The target was the sensory transduction regulator from Aerococcaceae.

Target sequence: MSQFKEKFEQLLNEKKLPAKYQEIQKGNHLYRFQFRVSKERVLIVELIIQETDEANFDAQIIYRHVHMLSDYSRQQRALELINELNGARTGYYSLYLAGDGEIYLRNLMRSTQDPLPLYETLVVGSSIARGLQSTFIEELGVSAPIK

Starting binder: MAIVRNPKSGKAVEYDPEEDDPFIVAFLELFKANPGNPFFQFLFDMLLPFIKEELEERRRRRR

Computed backbone of the complex, before any changes:
């Protein structure tokens, strides 16, 4: 794990993608990134890497607050839209609606000691999340403020 | 300055790999390396108006 972290952090530095690192429960590794989705909105990407002695490990990427549902009477439409988008526009990522109205984009993957596939997945997902902004606003209304 | 072009649609954007938004640059570099990927072609065309607007806005703020 420590060699992977060094390679991954070196790759992030070379690509000028700054991250904030934090160790979390069970020794797992959390990286947070900021990415701009509009003039007024900067969102957070959370990347969690499994702590393990094994060569391959799980990694989870969550693009937070792609939308915040402001009107719960629209919950059924939000779920229908999410199902449509998951079938057509998210590739190997999935959209979810949380109980507090957060719509987020998620990928769970197996990673190797090569940091490049994880980096590429991080970057592609940010573009998908950015590209979905107008669709959610048109179909569900203005996103509620992030608490 | 660099340029990336979608070979399917013909659409293109100029960007500055050193000065422009890092996540935008990262995607454009990935697309430039894989221009035949149909999923990246779709994403590029869908995002291009947003990308152009963000790059222009950022450059104006640096003037």
């Amino acid at each position: 794990m420590s060699q992977f972290k060094e390679k991954f952090e070196q790759l992030l530095n070379e690509k000028k993608l700054p991250a904030k690192y934090q160790e979390i429960q069970k020794g797992n590794h959390l990286y947070r990134f900021q990415f701009r989705v509009s003039k007024e909105r900067v969102l957070i990407v959370e990347l969690i890497i499994q702590e393990t002695d094994e060569a391959n490990f799980d990694a989870q990427i969550i693009y937070r607050h792609v939308h915040m549902l402001s009107d719960y009477s629209r919950q059924q439409r939000a779920l229908e839209l999410i199902n449509e988008l998951n079938g057509a526009r998210t590739g190997y990522y999935s959209l979810y609606l949380a109980g507090d109205g957060e719509i987020y984009l998620r990928n769970l993957m197996r990673s190797t000691q090569d940091p490049l596939p994880l980096y590429e997945t991080l970057v592609v997902g940010s573009s998908i999340a950015r590209g979905l902004q107008s669709t959610f606003i048109e179909e569900l209304g203005v996103s509620a403020p992030i608490k | 300055m660099a340029i990336v072009r979608n070979p399917k649609s013909g659409k293109a954007v100029e960007y500055d790999p050193e000065e422009d938004d890092p996540f935008i640059v990262a995607f454009l570099e990935l697309f430039k390396a894989n221009p035949g990927n149909p999923f990246f072609q779709f994403l590029f065309d869908m995002l291009l108006p947003f990308i152009k607007e963000e790059l222009e806005e950022r450059r104006r703020r640096r003037r």

Nothing here was measured: all structures and outcomes are computed predictions.

## Trial 1: Phe23Trp

Phe23, in the binder's first helix, packed against target Leu17, Phe33, Phe35 and Ser126. Applied to the starting design, Phe23Trp strongly favored predicted binding and was kept. Tryptophan retained those contacts, reached target Leu122 and hydrogen-bonded to the backbone of target Gln34. Its larger ring probably filled this mostly hydrophobic site better, while supplying an NH donor that phenylalanine lacks.

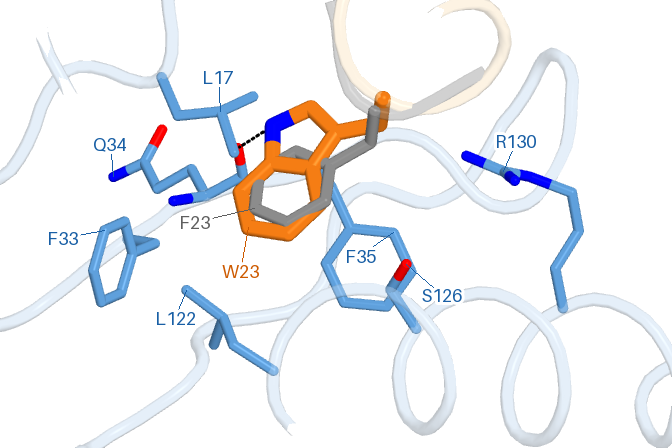
Phe23Trp among target Leu17, Phe33, Gln34, Phe35 and Leu122, with the old side chain gray, the new one orange and target residues blue. Only one of the repeated predictions is pictured each time, with dashes for its possible hydrogen bonds; the discussion ignores those that don't recur across predictions.

## Trial 2: Phe39Leu/Phe42Tyr/Met46Leu

In the binder's second helix, Phe39 touched target Thr90, Gly91, Val124 and Ile128, Phe42 touched target Arg89, and Met46 touched target Gly131. The modelled complex bearing Phe39Leu/Phe42Tyr/Met46Leu was tighter than with the best design so far, and all three were carried forward. Tyr42 added a hydrogen bond to Arg89, Leu46 stayed on Gly131, and Leu39 only grazed the target. The new bond may have helped, but no substitution was tested alone.

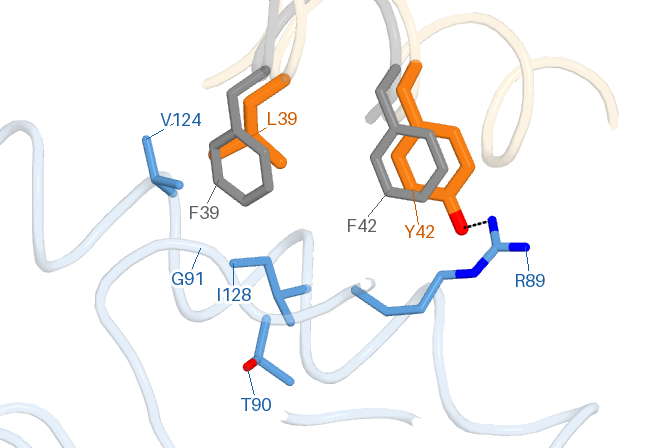
Phe39Leu and Phe42Tyr beside target Arg89, Gly91 and Val124.

## Trial 3: Leu43Tyr/Leu46Ile/Glu57Trp

Binder Leu43 lay against target Ser127 and Ile128, Leu46 met target Gly131, and Glu57 brushed target Lys39. Incorporating Leu43Tyr/Leu46Ile/Glu57Trp was predicted to reduce affinity sharply, and the set was dropped. Tyr43 hydrogen-bonded to the target backbone at Arg89 and Thr90, and Trp57 met target Arg36 and Lys39. These gains perhaps failed to offset the lost packing on Ser127 and Gly131.

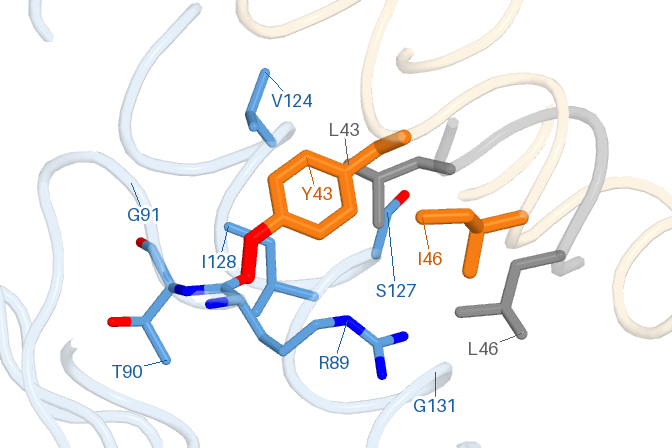
Leu43Tyr and Leu46Ile near target Arg89, Ser127, Ile128 and Gly131.

## Trial 4: Phe50Glu

Binder Phe50 rested on target Val37 and Arg130. Applied to the best design so far, Phe50Glu was roughly neutral for predicted binding and was not adopted. Glutamate left Val37 but stayed against Arg130 and formed a salt bridge with it, apparently an even trade of hydrophobic contact for charge pairing.

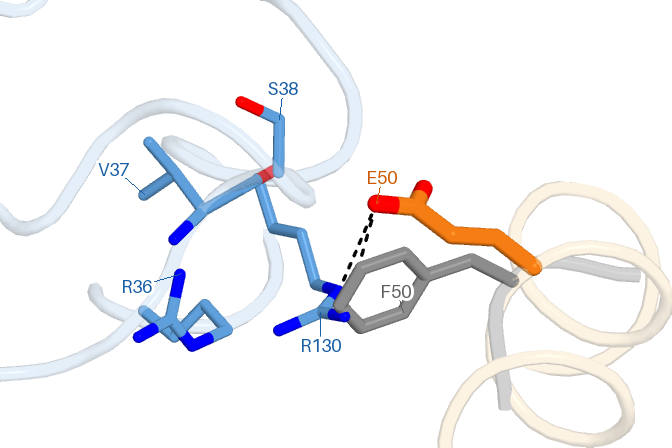
Phe50Glu beside target Val37 and Arg130.

## Trial 5: Leu47His/Phe50Val/Glu54Asp

Binder Leu47 contacted target Ser127 and Arg130, Phe50 contacted target Val37 and Arg130, and Glu54 grazed target Arg36. The complex bearing Leu47His/Phe50Val/Glu54Asp was predicted to be much looser, and the variant was discarded. His47 added hydrogen bonds to the target backbone at Ser127 and Gly131, while Val50 and Asp54 had no lasting contact. Lost hydrophobic packing may have outweighed the new bonds.

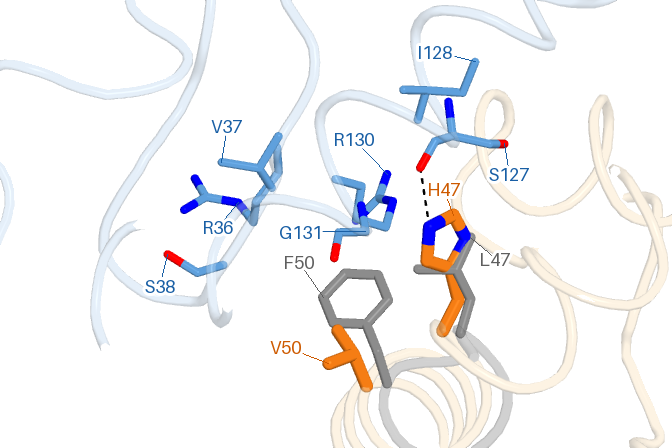
Leu47His and Phe50Val with target Val37, Ser127, Arg130 and Gly131.

## Trial 6: Leu43Met/Phe50Asp/Glu54Leu

Binder Leu43 sat on target Ser127 and Ile128, Phe50 on target Val37 and Arg130, and Glu54 lightly on target Arg36. Incorporating Leu43Met/Phe50Asp/Glu54Leu greatly reduced computed affinity, so none was kept. Leu54 reached target Val37, Ser38 and Arg130, but Met43 held only Ile128 and Asp50 made little contact. Packing farther along the helix seemingly could not replace packing at its middle.

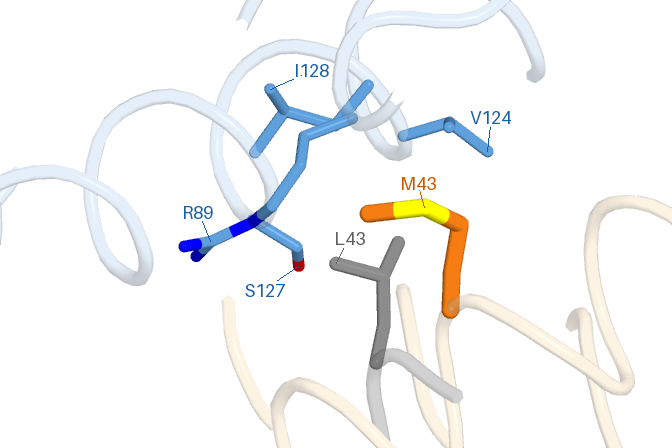
Leu43Met beside target Ser127 and Ile128.

## Trial 7: Pro22Asp/Trp23Met/Phe27Leu

Binder Pro22 touched target Lys16, Trp23 occupied the site around target Phe33 and Phe35, and Phe27 touched target Ser127. Pro22Asp/Trp23Met/Phe27Leu strongly disfavored predicted binding and was rejected. The binder could not be placed reliably, so its new contacts were unknown. Losing the tryptophan was a plausible cause given trial 1, though the other substitutions may have contributed.

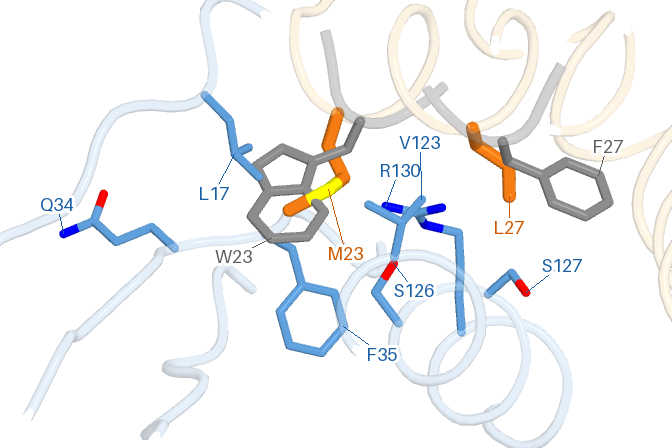
Trp23Met and Phe27Leu with target Leu17, Phe35 and Ser127.

## Trial 8: Leu46Phe/Leu47Arg/Glu54Asn

Binder Leu46 covered target Gly131, Leu47 met target Ser127 and Arg130, and Glu54 skimmed target Arg36. The complex bearing Leu46Phe/Leu47Arg/Glu54Asn was expected to be far looser, and the set was dropped. No dependable bound arrangement emerged. Extra bulk over Gly131 and a positive charge near Arg130 were possible reasons.

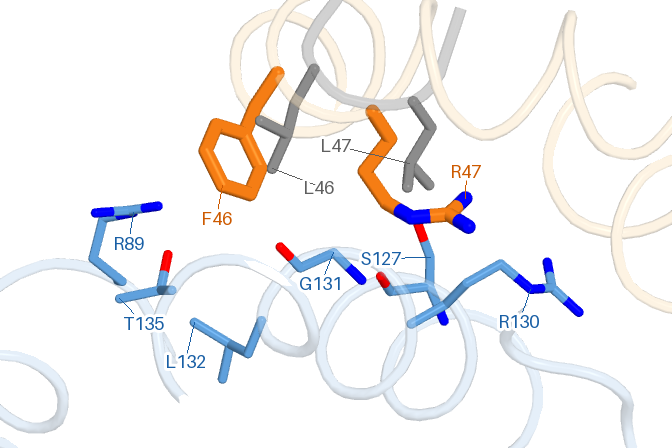
Leu47Arg and Leu46Phe near target Ser127, Arg130 and Gly131.

## Trial 9: Glu54Phe

Binder Glu54 made only glancing contact with target Arg36. Incorporating Glu54Phe reduced predicted affinity, so glutamate stayed. The new ring packed against Arg36, and the contacts alone did not explain the decline.

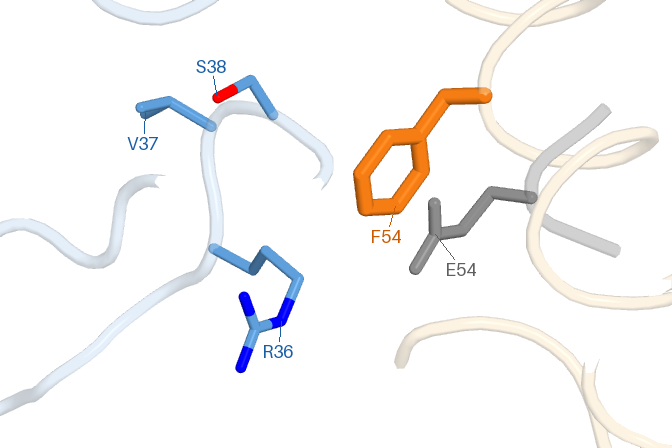
Glu54Phe beside target Arg36, Val37 and Ser38.

## Trial 10: Leu30Phe/Leu43Phe/Phe50Val

Binder Leu30 leaned on target Glu120, Leu43 on target Ser127 and Ile128, and Phe50 on target Val37 and Arg130. Applied to the best design so far, Leu30Phe/Leu43Phe/Phe50Val heavily disfavored modelled binding and was discarded. Phe43 spread onto target Thr90, Gly91 and Val124, and the binder shifted, losing the backbone hydrogen bond from its Glu18 to target Lys16. The larger rings may not have fitted the earlier arrangement.

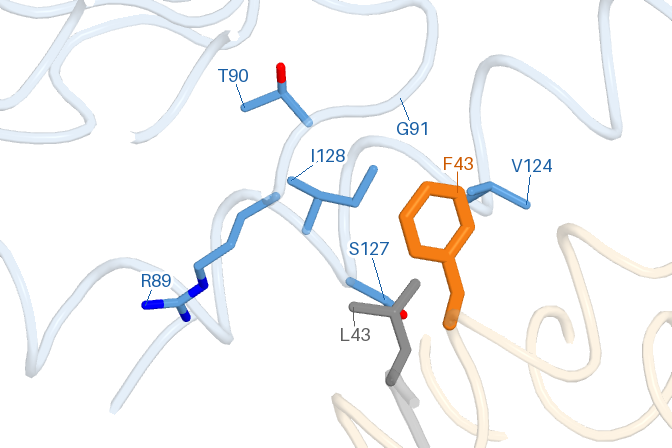
Leu43Phe among target Thr90, Gly91, Val124 and Ile128.

## Trial 11: Pro22Met/Leu46Asn/Phe50Glu

Binder Pro22 contacted target Lys16, Leu46 target Gly131, and Phe50 target Val37 and Arg130. The computed complex bearing Pro22Met/Leu46Asn/Phe50Glu was much looser, and the variant was set aside. Met22 moved onto target Leu17 and Pro18, Asn46 lost steady contact, and Glu50 only brushed the target. Since Phe50Glu alone had been neutral, the damage probably involved position 22, position 46 or both.

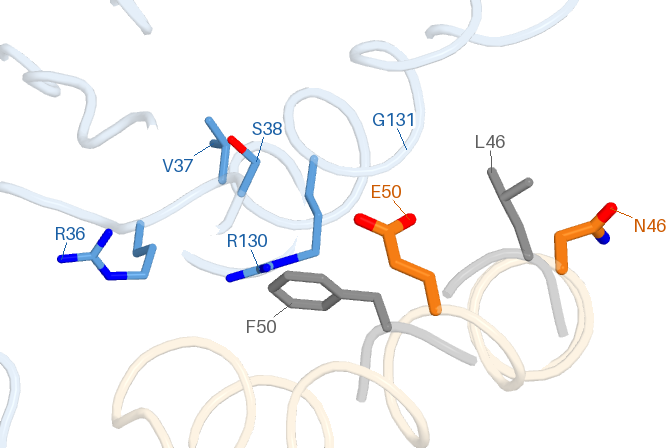
Phe50Glu and Leu46Asn near target Val37, Arg130 and Gly131.

## Trial 12: Ile3Thr/Gly36His/Phe50Glu

Binder Ile3, in a strand, and Gly36, in a loop, had no stable target contacts, while Phe50 lay on target Val37 and Arg130. Incorporating Ile3Thr/Gly36His/Phe50Glu boosted predicted affinity, making this the best design so far. Glu50 formed the salt bridge to Arg130 seen in trial 4, and neither Thr3 nor His36 engaged the target. Because Phe50Glu alone had been neutral, the contacts did not explain the gain; an effect on the binder's own fold was one possibility.

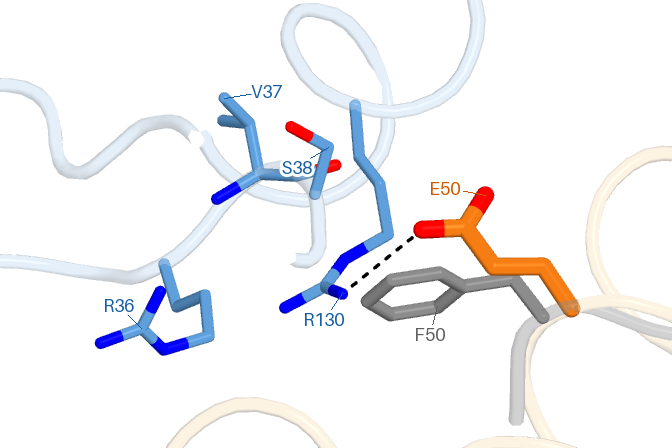
Phe50Glu with target Val37 and Arg130.

## Trial 13: Phe27His/Leu39Lys/Glu50Met

Binder Phe27 touched target Ser127, Leu39 now rested on target Gly91 and Tyr92, and Glu50 paired with target Arg130. Phe27His/Leu39Lys/Glu50Met strongly disfavored computed binding and was not kept. His27 hydrogen-bonded to Ser127, but Lys39 hardly reached Tyr92, and Met50 traded the salt bridge for contact with target Gly131. The lost charge pair and weaker packing at binder positions 39, 43 and 46 probably outweighed the new bond.

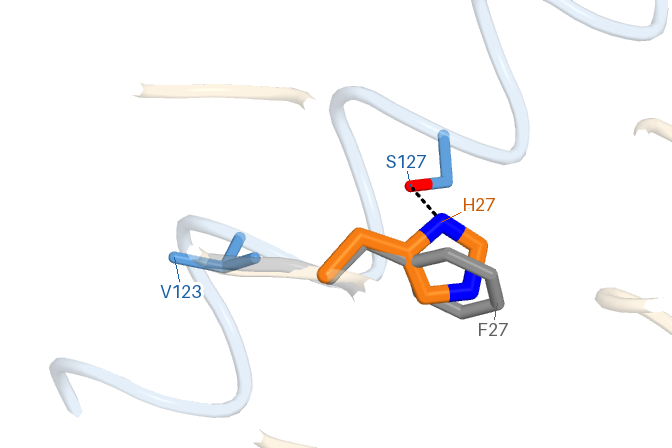
Phe27His beside target Val123 and Ser127.

## Trial 14: Leu30Glu/Leu39Ile/Leu47Asp

Binder Leu30 met target Glu120, Leu39 target Gly91 and Tyr92, and Leu47 target Ser127 and Arg130. The complex bearing Leu30Glu/Leu39Ile/Leu47Asp was predicted to be far looser, so the leucines stayed. Asp47 gained hydrogen bonds and a salt bridge to Arg130, but binder Glu50 lost its own bridge. Ile39 disengaged, and Glu30 sat close to the like-charged Glu120. Repulsion and the cost of stripping water from aspartate may both have hurt.

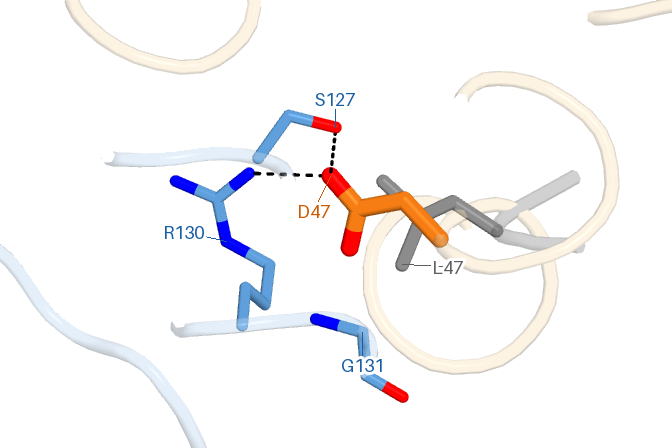
Leu47Asp with target Ser127, Arg130 and Gly131.

## Trial 15: Ala26Trp/Leu30Tyr/Glu50Ser

Binder Ala26 sat against target Val123, Leu30 against target Glu120, and Glu50 against target Arg130. Incorporating Ala26Trp/Leu30Tyr/Glu50Ser cut expected affinity sharply, and the set was rejected. The binder's placement was uncertain. Large rings may have crowded the target helix, and serine could not form the salt bridge.

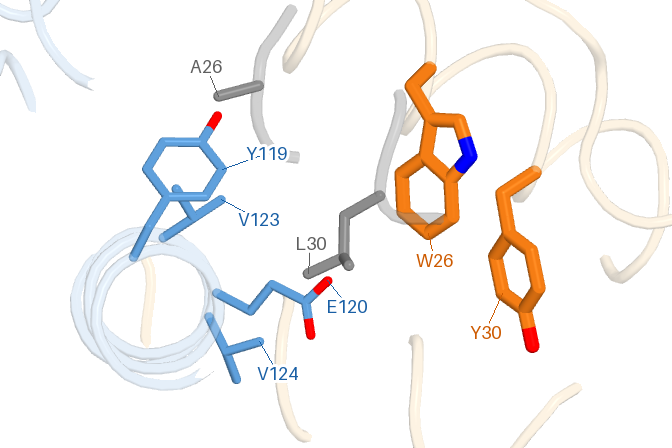
Ala26Trp and Leu30Tyr laid onto the earlier design's pose, near target Glu120 and Val123.

## Trial 16: Arg63Gln

Arg63, the binder's last residue, had no persistent contact with the target. Applied to the best design so far, Arg63Gln was about neutral for predicted binding and was not adopted. Glutamine found no partner either, consistent with a position outside the interface.

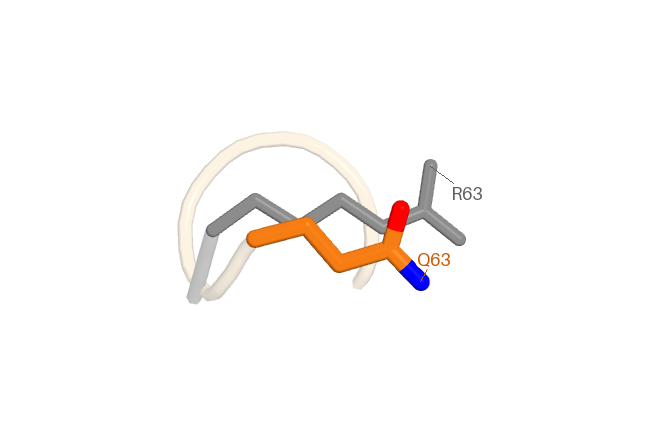
Arg63Gln, with no target residue near enough to draw.

## Trial 17: Leu30Met/Glu50Gln/Glu57Ser

Binder Leu30 touched target Glu120, Glu50 bridged to target Arg130, and Glu57 grazed target Lys39. The modelled complex bearing Leu30Met/Glu50Gln/Glu57Ser was much looser, and the variant was dropped. Met30 added contact with target Val123, but Gln50 only skimmed Arg130 and Ser57 had no steady partner. Removing two negative charges beside basic target residues may have contributed, as may lost packing at binder Leu39 and Leu46.

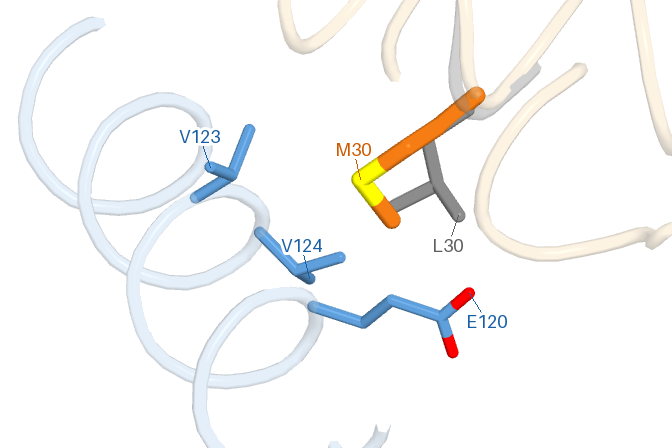
Leu30Met beside target Glu120, Val123 and Val124.

## Trial 18: Ala26Tyr/Phe27Asn/Leu30Tyr

Binder Ala26, Phe27 and Leu30 lay against target Val123, Ser127 and Glu120, respectively. Incorporating Ala26Tyr/Phe27Asn/Leu30Tyr greatly reduced predicted affinity, and none was retained. The model gave no trustworthy placement. As in trial 15, bulky rings at 26 and 30 were suspects, here alongside the loss of Phe27.

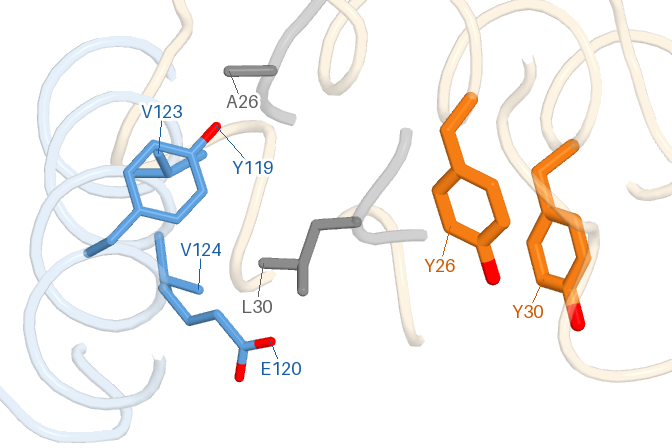
Ala26Tyr and Leu30Tyr overlaid on the earlier design's pose, near target Glu120 and Val123.

## Trial 19: Glu18Pro/Leu30Ala/Glu57Asp

Glu18, in a binder loop, held target Lys16 through a salt bridge and a backbone hydrogen bond; Leu30 met target Glu120, and Glu57 brushed target Lys39. Glu18Pro/Leu30Ala/Glu57Asp strongly disfavored predicted binding and was discarded. None of the new residues kept steady contact, and the binder shifted. Proline lacks both a charge and a backbone NH, and the other two side chains were probably too short to reach their partners.

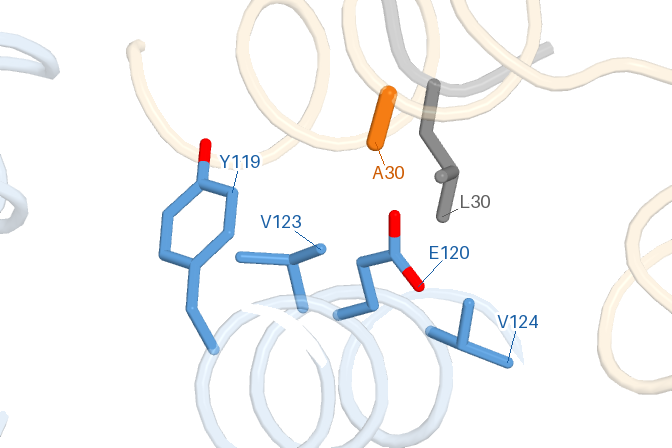
Leu30Ala near target Tyr119, Glu120 and Val123.

## The final design

The best design overall came from trial 12 and was predicted to bind far better than the start. It carried Ile3Thr/Phe23Trp/Gly36His/Phe39Leu/Phe42Tyr/Met46Leu/Phe50Glu.

Final binder: MATVRNPKSGKAVEYDPEEDDPWIVAFLELFKANPHNPLFQYLFDLLLPEIKEELEERRRRRR

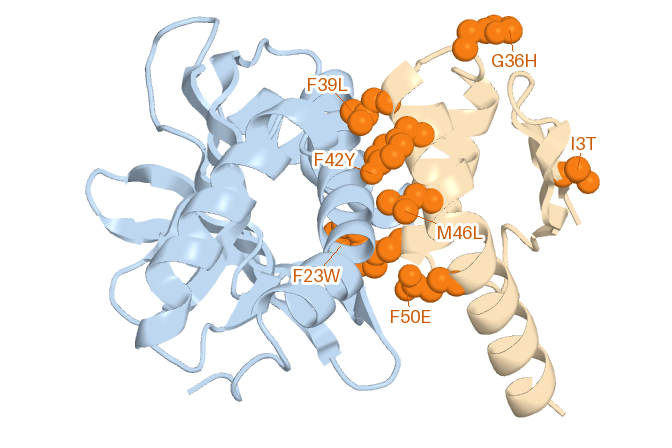
The final complex, with the target pale blue, the binder pale orange and side chains that differ from the start as orange spheres.

## What this target wants

The predictions most clearly favored tryptophan at binder position 23, packed among target Leu17, Phe33, Phe35, Leu122 and Ser126 and hydrogen-bonded to the Gln34 backbone. Along the target helix from Glu120 to Gly131, they favored a nonpolar binder face: small Ala26, aromatic Phe27 and Phe40 (the latter never varied), and leucines at 30, 43, 46 and 47. Binder Leu39 covered the target loop at Gly91 and Tyr92.

Around that core, the favored design met basic target residues with polar partners: binder Glu18 with Lys16, Tyr42 with Arg89, Glu53 with Lys39, and Glu50 with Arg130, although phenylalanine served about equally at 50.

The predictions disfavored phenylalanine at binder position 54. They also disfavored variants with large rings at 26, 30 or 43, polar or charged residues on the nonpolar face, or no glutamate at 18, though these lessons came from combined substitutions and were less certain for any one position. New hydrogen bonds generally did not rescue a variant that gave up core packing.